User: The target is SpoIIAA-like, from Flavobacteriia: MNITYEKHSLYPEAILIRNFVGKVVANDIIESWKYLYKHQLINDSTKGLINNLQGCELMMDLESFTLLLNYMKSMKYIKNIKIAVIADNPKTIIFPILGHEQERELNIKPFSTMDAAVNWVLLDMSV

The starting antibody Fv, numbered sequentially along each chain, is: VH: QVQLQQWGAGLLKPSETLSLTCAVYGGSFRGYYLSWIRQPPGKGLEWIGEISYSGNTDYNPSLKSRVTISVDTSKNQFSLKLSSVTAADTAVYYCARDHVGGVWGDGDNWGQGTLVTVSS VL: DVVMTQSPLSLPVTPGEPASISCRSSQSFGNNKWGNAADWYLQKPGQSPQLLIYLDDDRASGVPDRFSGSGSGTDFTLKISRVEAEDVGVYYCMQFGGGVTTFGQGTKVEIK

Predicted complex (target, then binder):
């Protein structure tokens, strides 16, 4: 219930939006990744996820972040997907930055707007 | 070493409710999907349903109207209720902590199985 | 509903020889192995099932390298390069489809 899903209205095949609502802990995010797998919400057409953290209370410390990062690193195809994080809270913004710094194969970046996140996700990965 | 132990009544009359409980020892089910699977005598495996640590459920559509799976995170336990049983529900019932939990590659863990017989 | 169809349903084997089991899904979820893959289980006589292969071709922890899997589209294969006596039992393929788990009918492997 803390994470909901919708396809982007203009790019429904390429972009899945995850909306983070209320208090969210690392386990909620791990369960969300498992849900995406079990329900085939990510496929060959998916270029990226947009995680909308606006208005959520992210209950994350370095220990729980490490557990989430280890789970994500264990996913075989994570490197093929861009992960945009929409947030304007310094506590929320730091974690995608740390994730990319600790794992080079993880394509994760923070953004302040949906338009910027969409533009980045749709860019060619071959920069 | 992670072990699952299961218990509940093994002999039921038609129309009764099947009720089984499974406990996880030597590990956590935090971040795992917890499943019930059954196997009629001499037949193959049939998935009944699953529950996440946070309580989200998915059920086999053919059983959904009769099935409830619940989790008690404080006891590291989860349960199955199957209402209105008939002889067709006679099977060995397994609980499992599936491999889509934890870190990929950890494998799965299954309970020992409970034979539930529905008398005629 | 997804239907997983295994072939053969009975497989008598000679120790030391290779073995192969096929599985076909009635529905495709695309070509992405993320979520459009099969898992394989072995149920040895008198035991609970155990995971052998996940995501078409990844071995679960502790599974010997004589077991391998592959998949393309809706067709999935489990191979045993050199069958051992301890490999007897019933093999099941499995797929997640829209949150529903579906097993194949099982393939009974036994020493002939």
């Amino acid at each position: 219930m803390n994470i909901t899903y919708e396809k982007h209205s203009l790019y429904p095949e390429a972009i899945l939006i995850r909306n983070f609502v209320g208090k969210v802990v690392a386990n909620d995010i791990i369960e969300s990744w498992k849900y995406l797998y079990k329900h085939q919400l990510i496929n060959d057409s998916t270029k990226g996820l947009i995680n909308n953290l606006q208005g959520c209370e992210l209950m994350m410390d370095l220990e729980s972040f490490t557990l989430l990062l280890n789970y994500m690193k264990s996913m075989k195809y994570i490197k093929n997907i861009k992960i945009a994080v929409i947030a304007d809270n310094p506590k929320t913004i730091i974690f995608p930055i740390l994730g990319h710094e600790q794992e080079r194969e993880l394509n994760i970046k923070p953004f302040s707007t949906m338009d910027a996140a969409v533009n980045w996700v749709l860019l060619d990965m071959s920069v | 070493q992670v072990q699952l132990q299961q218990w509940g009544a093994g002999l039921l009359k038609p129309s009764e409710t099947l009720s089984l409980t499974c406990a996880v020892y030597g590990g956590s089910f935090r971040g795992y999907y917890l499943s019930w699977i059954r196997q009629p005598p001499g037949k193959g495996l049939e998935w009944i349903g699953e529950i996440s640590y946070s309580g989200n459920t998915d059920y086999n559509p053919s059983l959904k109207s009769r099935v409830t799976i619940s989790v008690d995170t404080s006891k590291n336990q989860f349960s199955l209720k199957l209402s209105s049983v008939t002889a067709a529900d006679t099977a060995v019932y397994y609980c499992a902590r599936d491999h889509v939990g934890g870190v990929w590659g950890d494998g799965d863990n299954w309970g020992q199985g409970t034979l539930v017989t529905v008398s005629s | 509903d997804v239907v997983m169809t295994q072939s053969p349903l009975s497989l008598p084997v000679t120790p030391g020889e290779p073995a192969s089991i096929s599985c076909r899904s009635s529905q495709s979820f695309g070509n992405n192995k993320w979520g459009n893959a099969a898992d394989w289980y072995l149920q040895k006589p008198g035991q609970s099932p155990q995971l052998l292969i996940y995501l078409d071709d990844d071995r679960a922890s502790g599974v010997p390298d004589r077991f391998s899997g592959s998949g393309s589209g809706t067709d999935f294969t489990l191979k045993i390069s050199r069958v051992e006596a301890e490999d007897v039992g019933v093999y099941y393929c499995m797929q997640f489809g829209g949150g529903v788990t579906t097993f194949g009918q099982g393939t009974k492997v036994e020493i002939k």

Expert: Every structure and binding outcome here is predicted from a model, not measured.

User: What does VH Y33K + VL G99R do?

Expert: Predicted affinity decreases, so the starting design remains the reference. Originally, VH Y33 rests against target K34, and VL G99 shares a backbone hydrogen bond with target K38. The mutant cannot be placed reliably, but positive charges beside those lysines could plausibly be repelled.

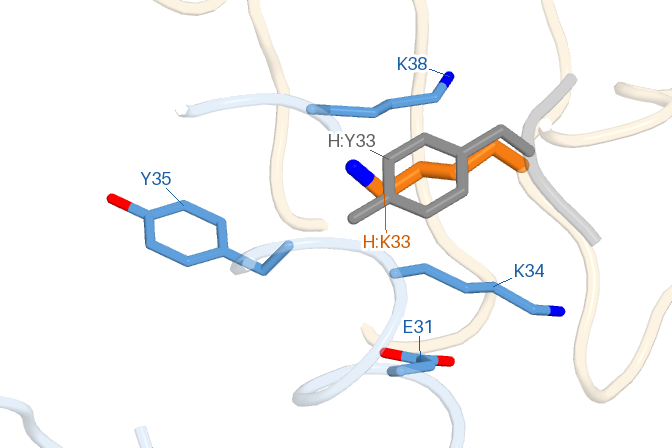
VH Y33K is overlaid on the earlier pose near target E31, K34, Y35 and K38, with the old side chain gray, the new one orange and target residues blue. The close-ups each come from a single predicted structure, whose polar contacts are dashed; only those that persist from model to model count as bonds in the text.

User: And VH Y33G + VH V100M?

Expert: Predicted binding is improved, making this the reference. VH G33 only grazes target K34, but VH M100 keeps valine's contacts with target K34 and Y37, reaches K38 and hydrogen-bonds through its backbone to Y71. VH V103 also meets target S74. The longer methionine may compensate for the missing ring, though neither substitution is tested alone.

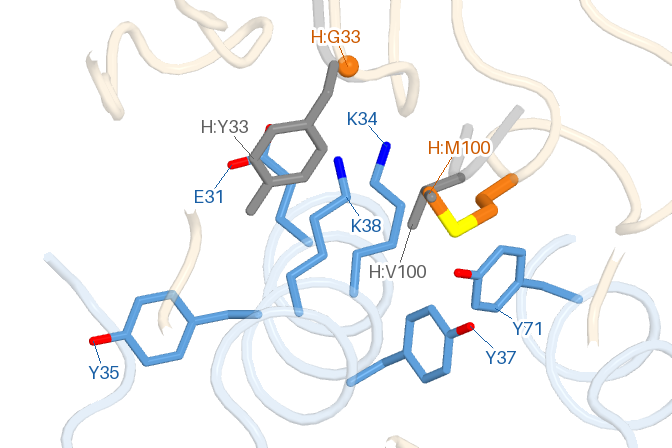
VH Y33G + VH V100M is shown with target K34, Y37, K38 and Y71.

User: How about VH M100D + VL K33M?

Expert: The calculation disfavors the pair. It replaces the VH methionine lying against target K34, Y37 and K38, and the VL lysine touching target Y77. No dependable structure emerges, so the new contacts are unknown, though a short, charged aspartate seems a poor substitute for methionine's packing.

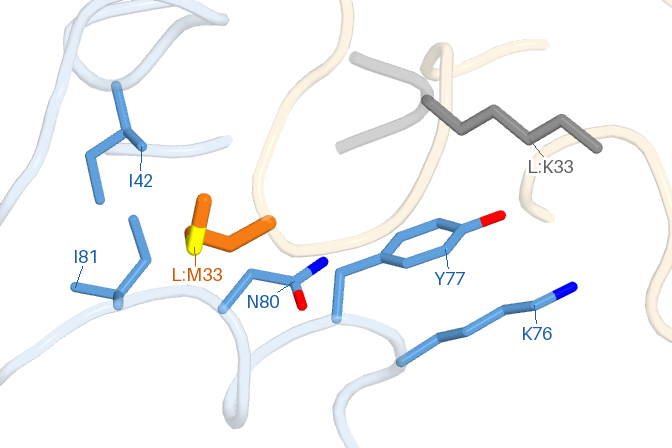
VL K33M is overlaid on the earlier pose near target I42, Y77 and N80.

User: What about VH M100D + VL F29S + VL F96Y?

Expert: Predicted binding is reduced. In the reference, VL F29 contacts target Q40, and VL F96 lies against target Y37 and K38. The mutant's placement is uncertain. VH M100D, shared with the previous mutant, is a suspect, but the VL substitutions could also contribute.

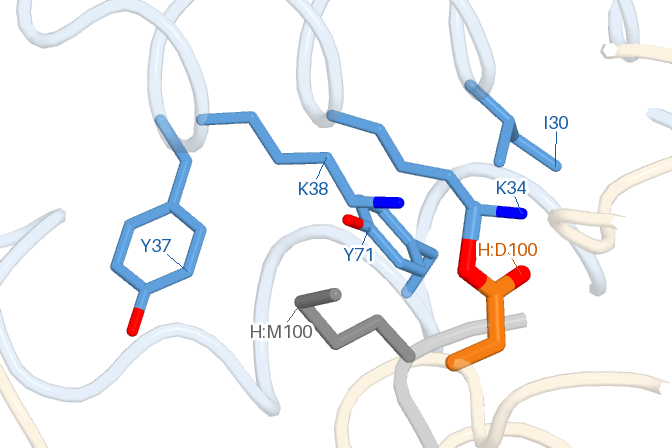
VH M100D is shown with target K34, Y37, K38 and Y71.

User: What happens with VL G98K alone?

Expert: Predicted affinity increases, and the substitution is carried forward. VL K98 retains glycine's backbone hydrogen bond to target Q40 and adds one to the backbone of target K38. The gain therefore seems to come from how the CDR-L3 main chain sits, rather than from the new charge.

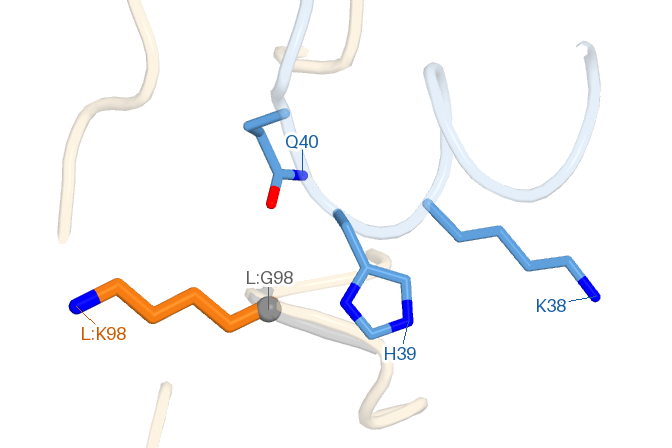
VL G98K appears beside target K38, H39 and Q40.

User: And VH G33F + VH G55R + VL W34L?

Expert: This set is predicted to stabilize the complex and becomes the reference. VH F33 spreads across target E31, K34, Y35 and K38, plausibly covering a helix face that glycine leaves bare. VH position 55 makes no lasting contact either way. VL L34 trades tryptophan's contacts with target W33, I42, Y77 and I81 for Y37. Elsewhere, VH R30 engages target V25, N27 and D28, while VH W104 loses target Y71. No single substitution can take the credit.

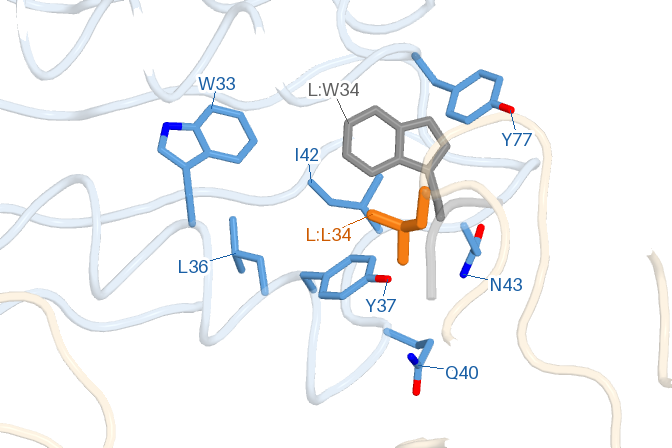
VL W34L is shown among target W33, Y37, I42 and Y77.

User: How does VH Y53F + VL L55F + VL D57N fare?

Expert: Predicted affinity decreases. VH F53 gains contacts with target N27 and E31, and VL F55 meets target Y37 as leucine does. However, VL N57 offers target K76 a hydrogen bond in place of a salt bridge, and VH R30 loses its contacts, including the bridge to target D28. Losing these charge pairs may outweigh the gains.

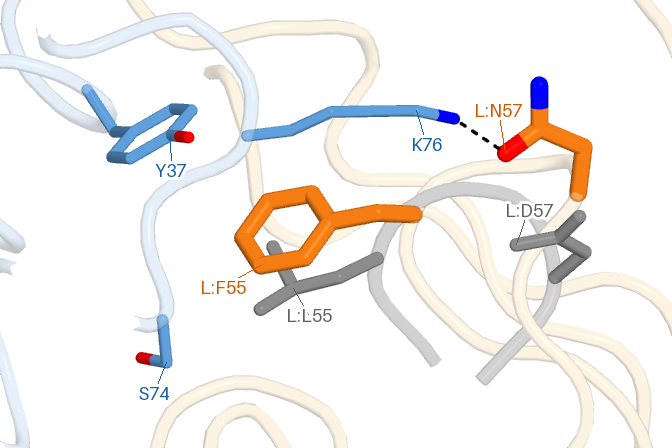
VL L55F + VL D57N is drawn with target Y37, S74 and K76.

User: What about VH F33Y + VH M100D + VL K33R?

Expert: Predicted binding is sharply reduced. VH Y33 keeps target K34 and K38 but loses E31 and Y35, suggesting that its hydroxyl fits poorly. VH D100 merely brushes target K34 and Y71, giving up methionine's packing. VL R33 leans on target K76, whereas lysine only skims target Y77.

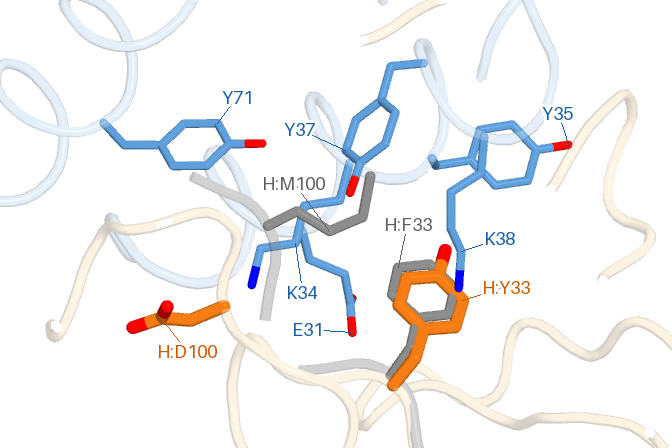
VH F33Y + VH M100D appears with target E31, K34, Y35, K38 and Y71.

User: And VH S28R + VH S52N + VL F29L?

Expert: The calculation strongly disfavors them. VH N52 still touches target E31 but lacks serine's hydrogen bond, and VH F33 and S54 each lose a contact with that glutamate. The larger amide may disrupt a closely fitted polar site. VL L29 has less contact with target Q40 than phenylalanine does, while VH position 28 stays peripheral.

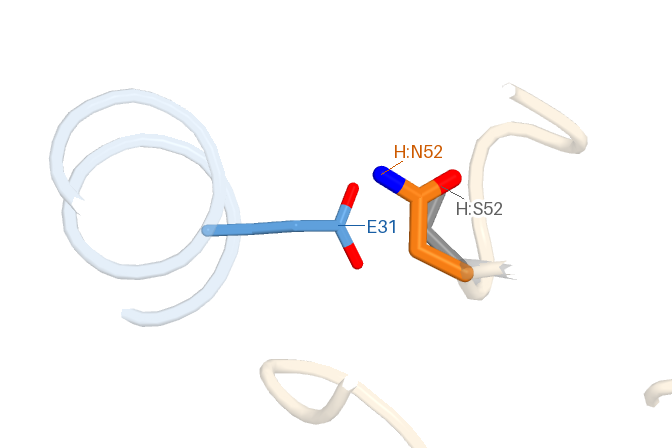
VH S52N is shown beside target E31.

User: What does VL N31D + VL A37E + VL F96W do?

Expert: It is predicted to destabilize the complex greatly. VL D31 gains a backbone hydrogen bond to target D44 but brings like charges together, a likely penalty. VL E37, like alanine, hardly reaches the target, and VL W96 contacts the same target Y37 and K38 as phenylalanine.

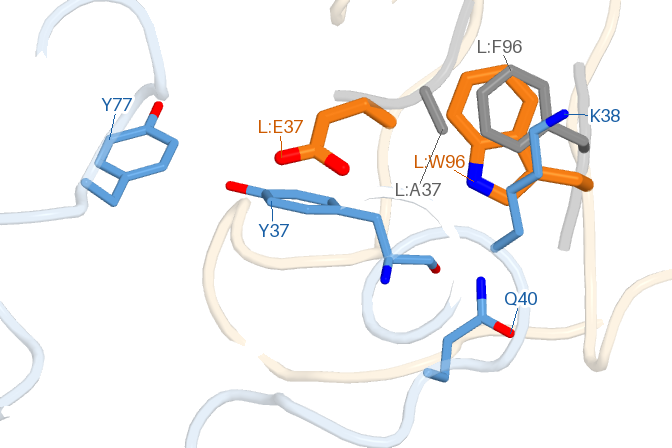
VL A37E + VL F96W is drawn with target Y37, K38, Q40 and Y77.

User: How about VL N36P + VL F96D?

Expert: The pair is favored by the calculation and becomes the reference. VL D96 gives up target Y37 but forms a salt bridge with K38, and VL P36 meets target Y77 where asparagine has no stable partner. VL N31 and K33 gain backbone hydrogen bonds to target D44 and I42, respectively, while VH M100 moves from target K34, Y37 and K38 to I30. Charge pairing and a reshaped CDR-L1 may both help.

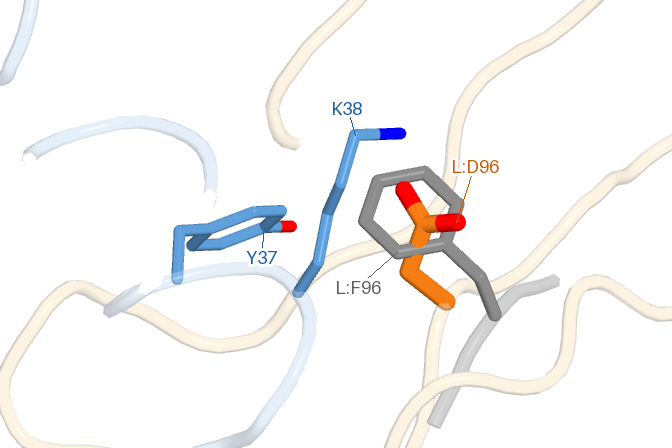
VL F96D appears beside target Y37 and K38.

User: And VH F33Y + VL K33P?

Expert: Predicted affinity decreases steeply. In the reference, VL K33 nestles against target I42, N43 and N80 and hydrogen-bonds to the backbones of I42 and T46. Proline, which has no hydrogen-bond donor, only grazes target Y77 and I78. VH Y33 again loses target E31 and Y35, and the binder shifts, so either substitution could be responsible.

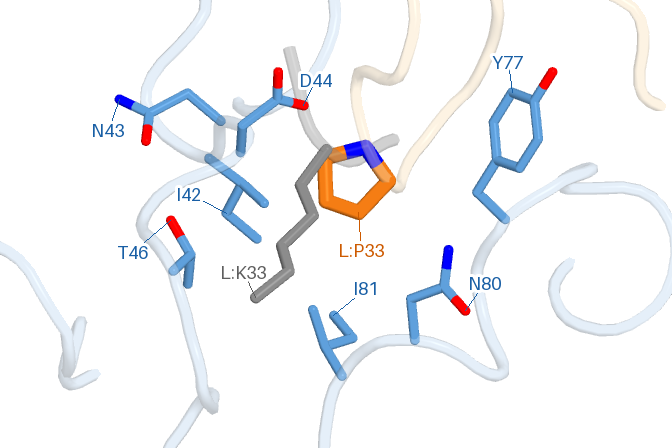
VL K33P is shown among target I42, N43, T46, Y77 and N80.

User: What happens with VH F29I + VH W104D + VL G97A?

Expert: Predicted binding is improved, and all three are carried forward. Before and after, VH position 29 has no persistent contact, and the other two sit at the edge of the interface. VH V103 gains contact with target L67, while VH N56 loses a hydrogen bond to target E31. These contacts do not clearly explain the improvement.

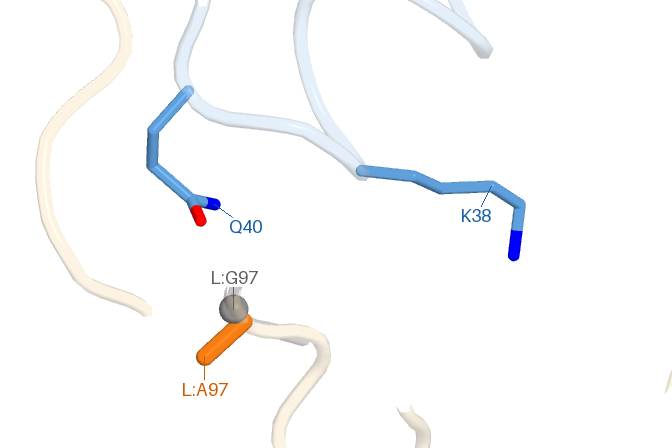
VL G97A is drawn with target K38 and Q40.

User: What about VH G31L + VH Y53F + VL D58Y?

Expert: This mutant is heavily disfavored by the calculation. In the reference, the VH G31 backbone bonds to target K34, VH Y53 skims target E31, and VL D58 pairs with target K76. The mutant has no trustworthy placement, so crowding by leucine and loss of the charge pair are only possible explanations.

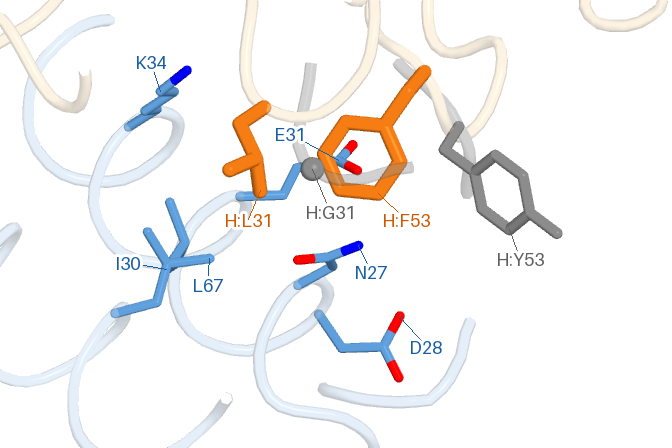
VH G31L + VH Y53F appears with target N27, I30, E31 and K34.

User: And VH G31A + VH D58S + VL G99K?

Expert: Predicted binding is greatly reduced. VH A31 adds contacts with target N27 and I30, and VL K99 keeps the backbone bond to target K38 while touching H39. But VH S58 loses aspartate's hydrogen bond to target H39, VL K98 its bond to target K38, and VH F33 its contact with target Y35. The additions apparently fail to offset those losses.

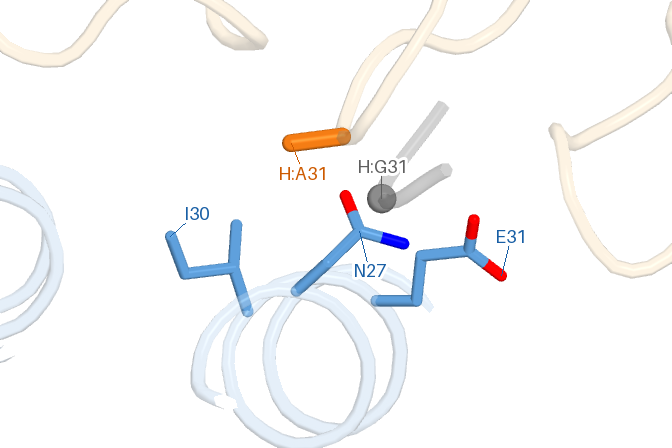
VH G31A is shown with target N27, I30 and E31.

User: Which design is best overall?

Expert: It carries VH F29I + Y33F + G55R + V100M + W104D and VL W34L + N36P + F96D + G97A + G98K, and its predicted binding is greatly improved over the start. Its sequence is: VH: QVQLQQWGAGLLKPSETLSLTCAVYGGSIRGYFLSWIRQPPGKGLEWIGEISYSRNTDYNPSLKSRVTISVDTSKNQFSLKLSSVTAADTAVYYCARDHMGGVDGDGDNWGQGTLVTVSS VL: DVVMTQSPLSLPVTPGEPASISCRSSQSFGNNKLGPAADWYLQKPGQSPQLLIYLDDDRASGVPDRFSGSGSGTDFTLKISRVEAEDVGVYYCMQDAKGVTTFGQGTKVEIK

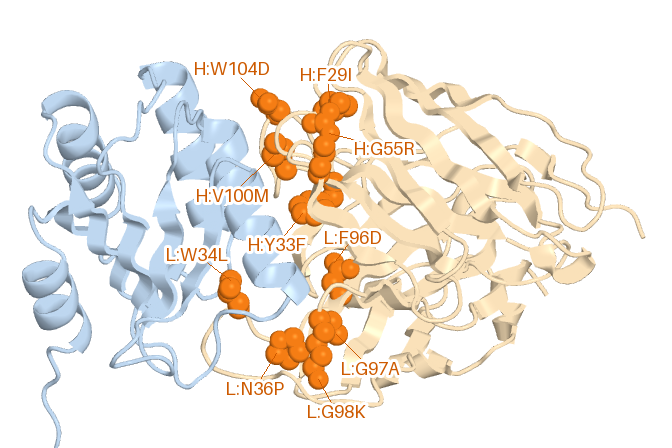
The final complex shows the target in pale blue and the binder in pale orange, with side chains that differ from the start as orange spheres.

User: What does this target want from a binder?

Expert: The predictions favor acidic side chains facing its lysines: VH E50 and VL D96 at target K38, VH D98 at target K34, and VL D57 and D58 at target K76. VH R30 pairs with target D28, the small hydroxyls of VH S52 and S54 bond to target E31, and VH D58 bonds to target H39.

For packing, they favor phenylalanine at VH 33 against the helix, methionine at VH 100 by target I30, and valine at VH 103 by target L67, N70 and Y71. Leucines at VL 34 and 55 cover target Y37, while VL K33 reaches target I42 and N80. VH G31, VL K98 and VL G99 supply backbone hydrogen bonds.

Disfavored mutants suggest avoiding lysine or tyrosine at VH 33, aspartate at VH 100, an acid beside target D44, larger residues at VH 31, VH 52 or VL 99, and replacement of VL K33 or the acids facing target K76. Only VL G98K is tested alone, so the other preferences are inferred from combined substitutions and modeled contacts.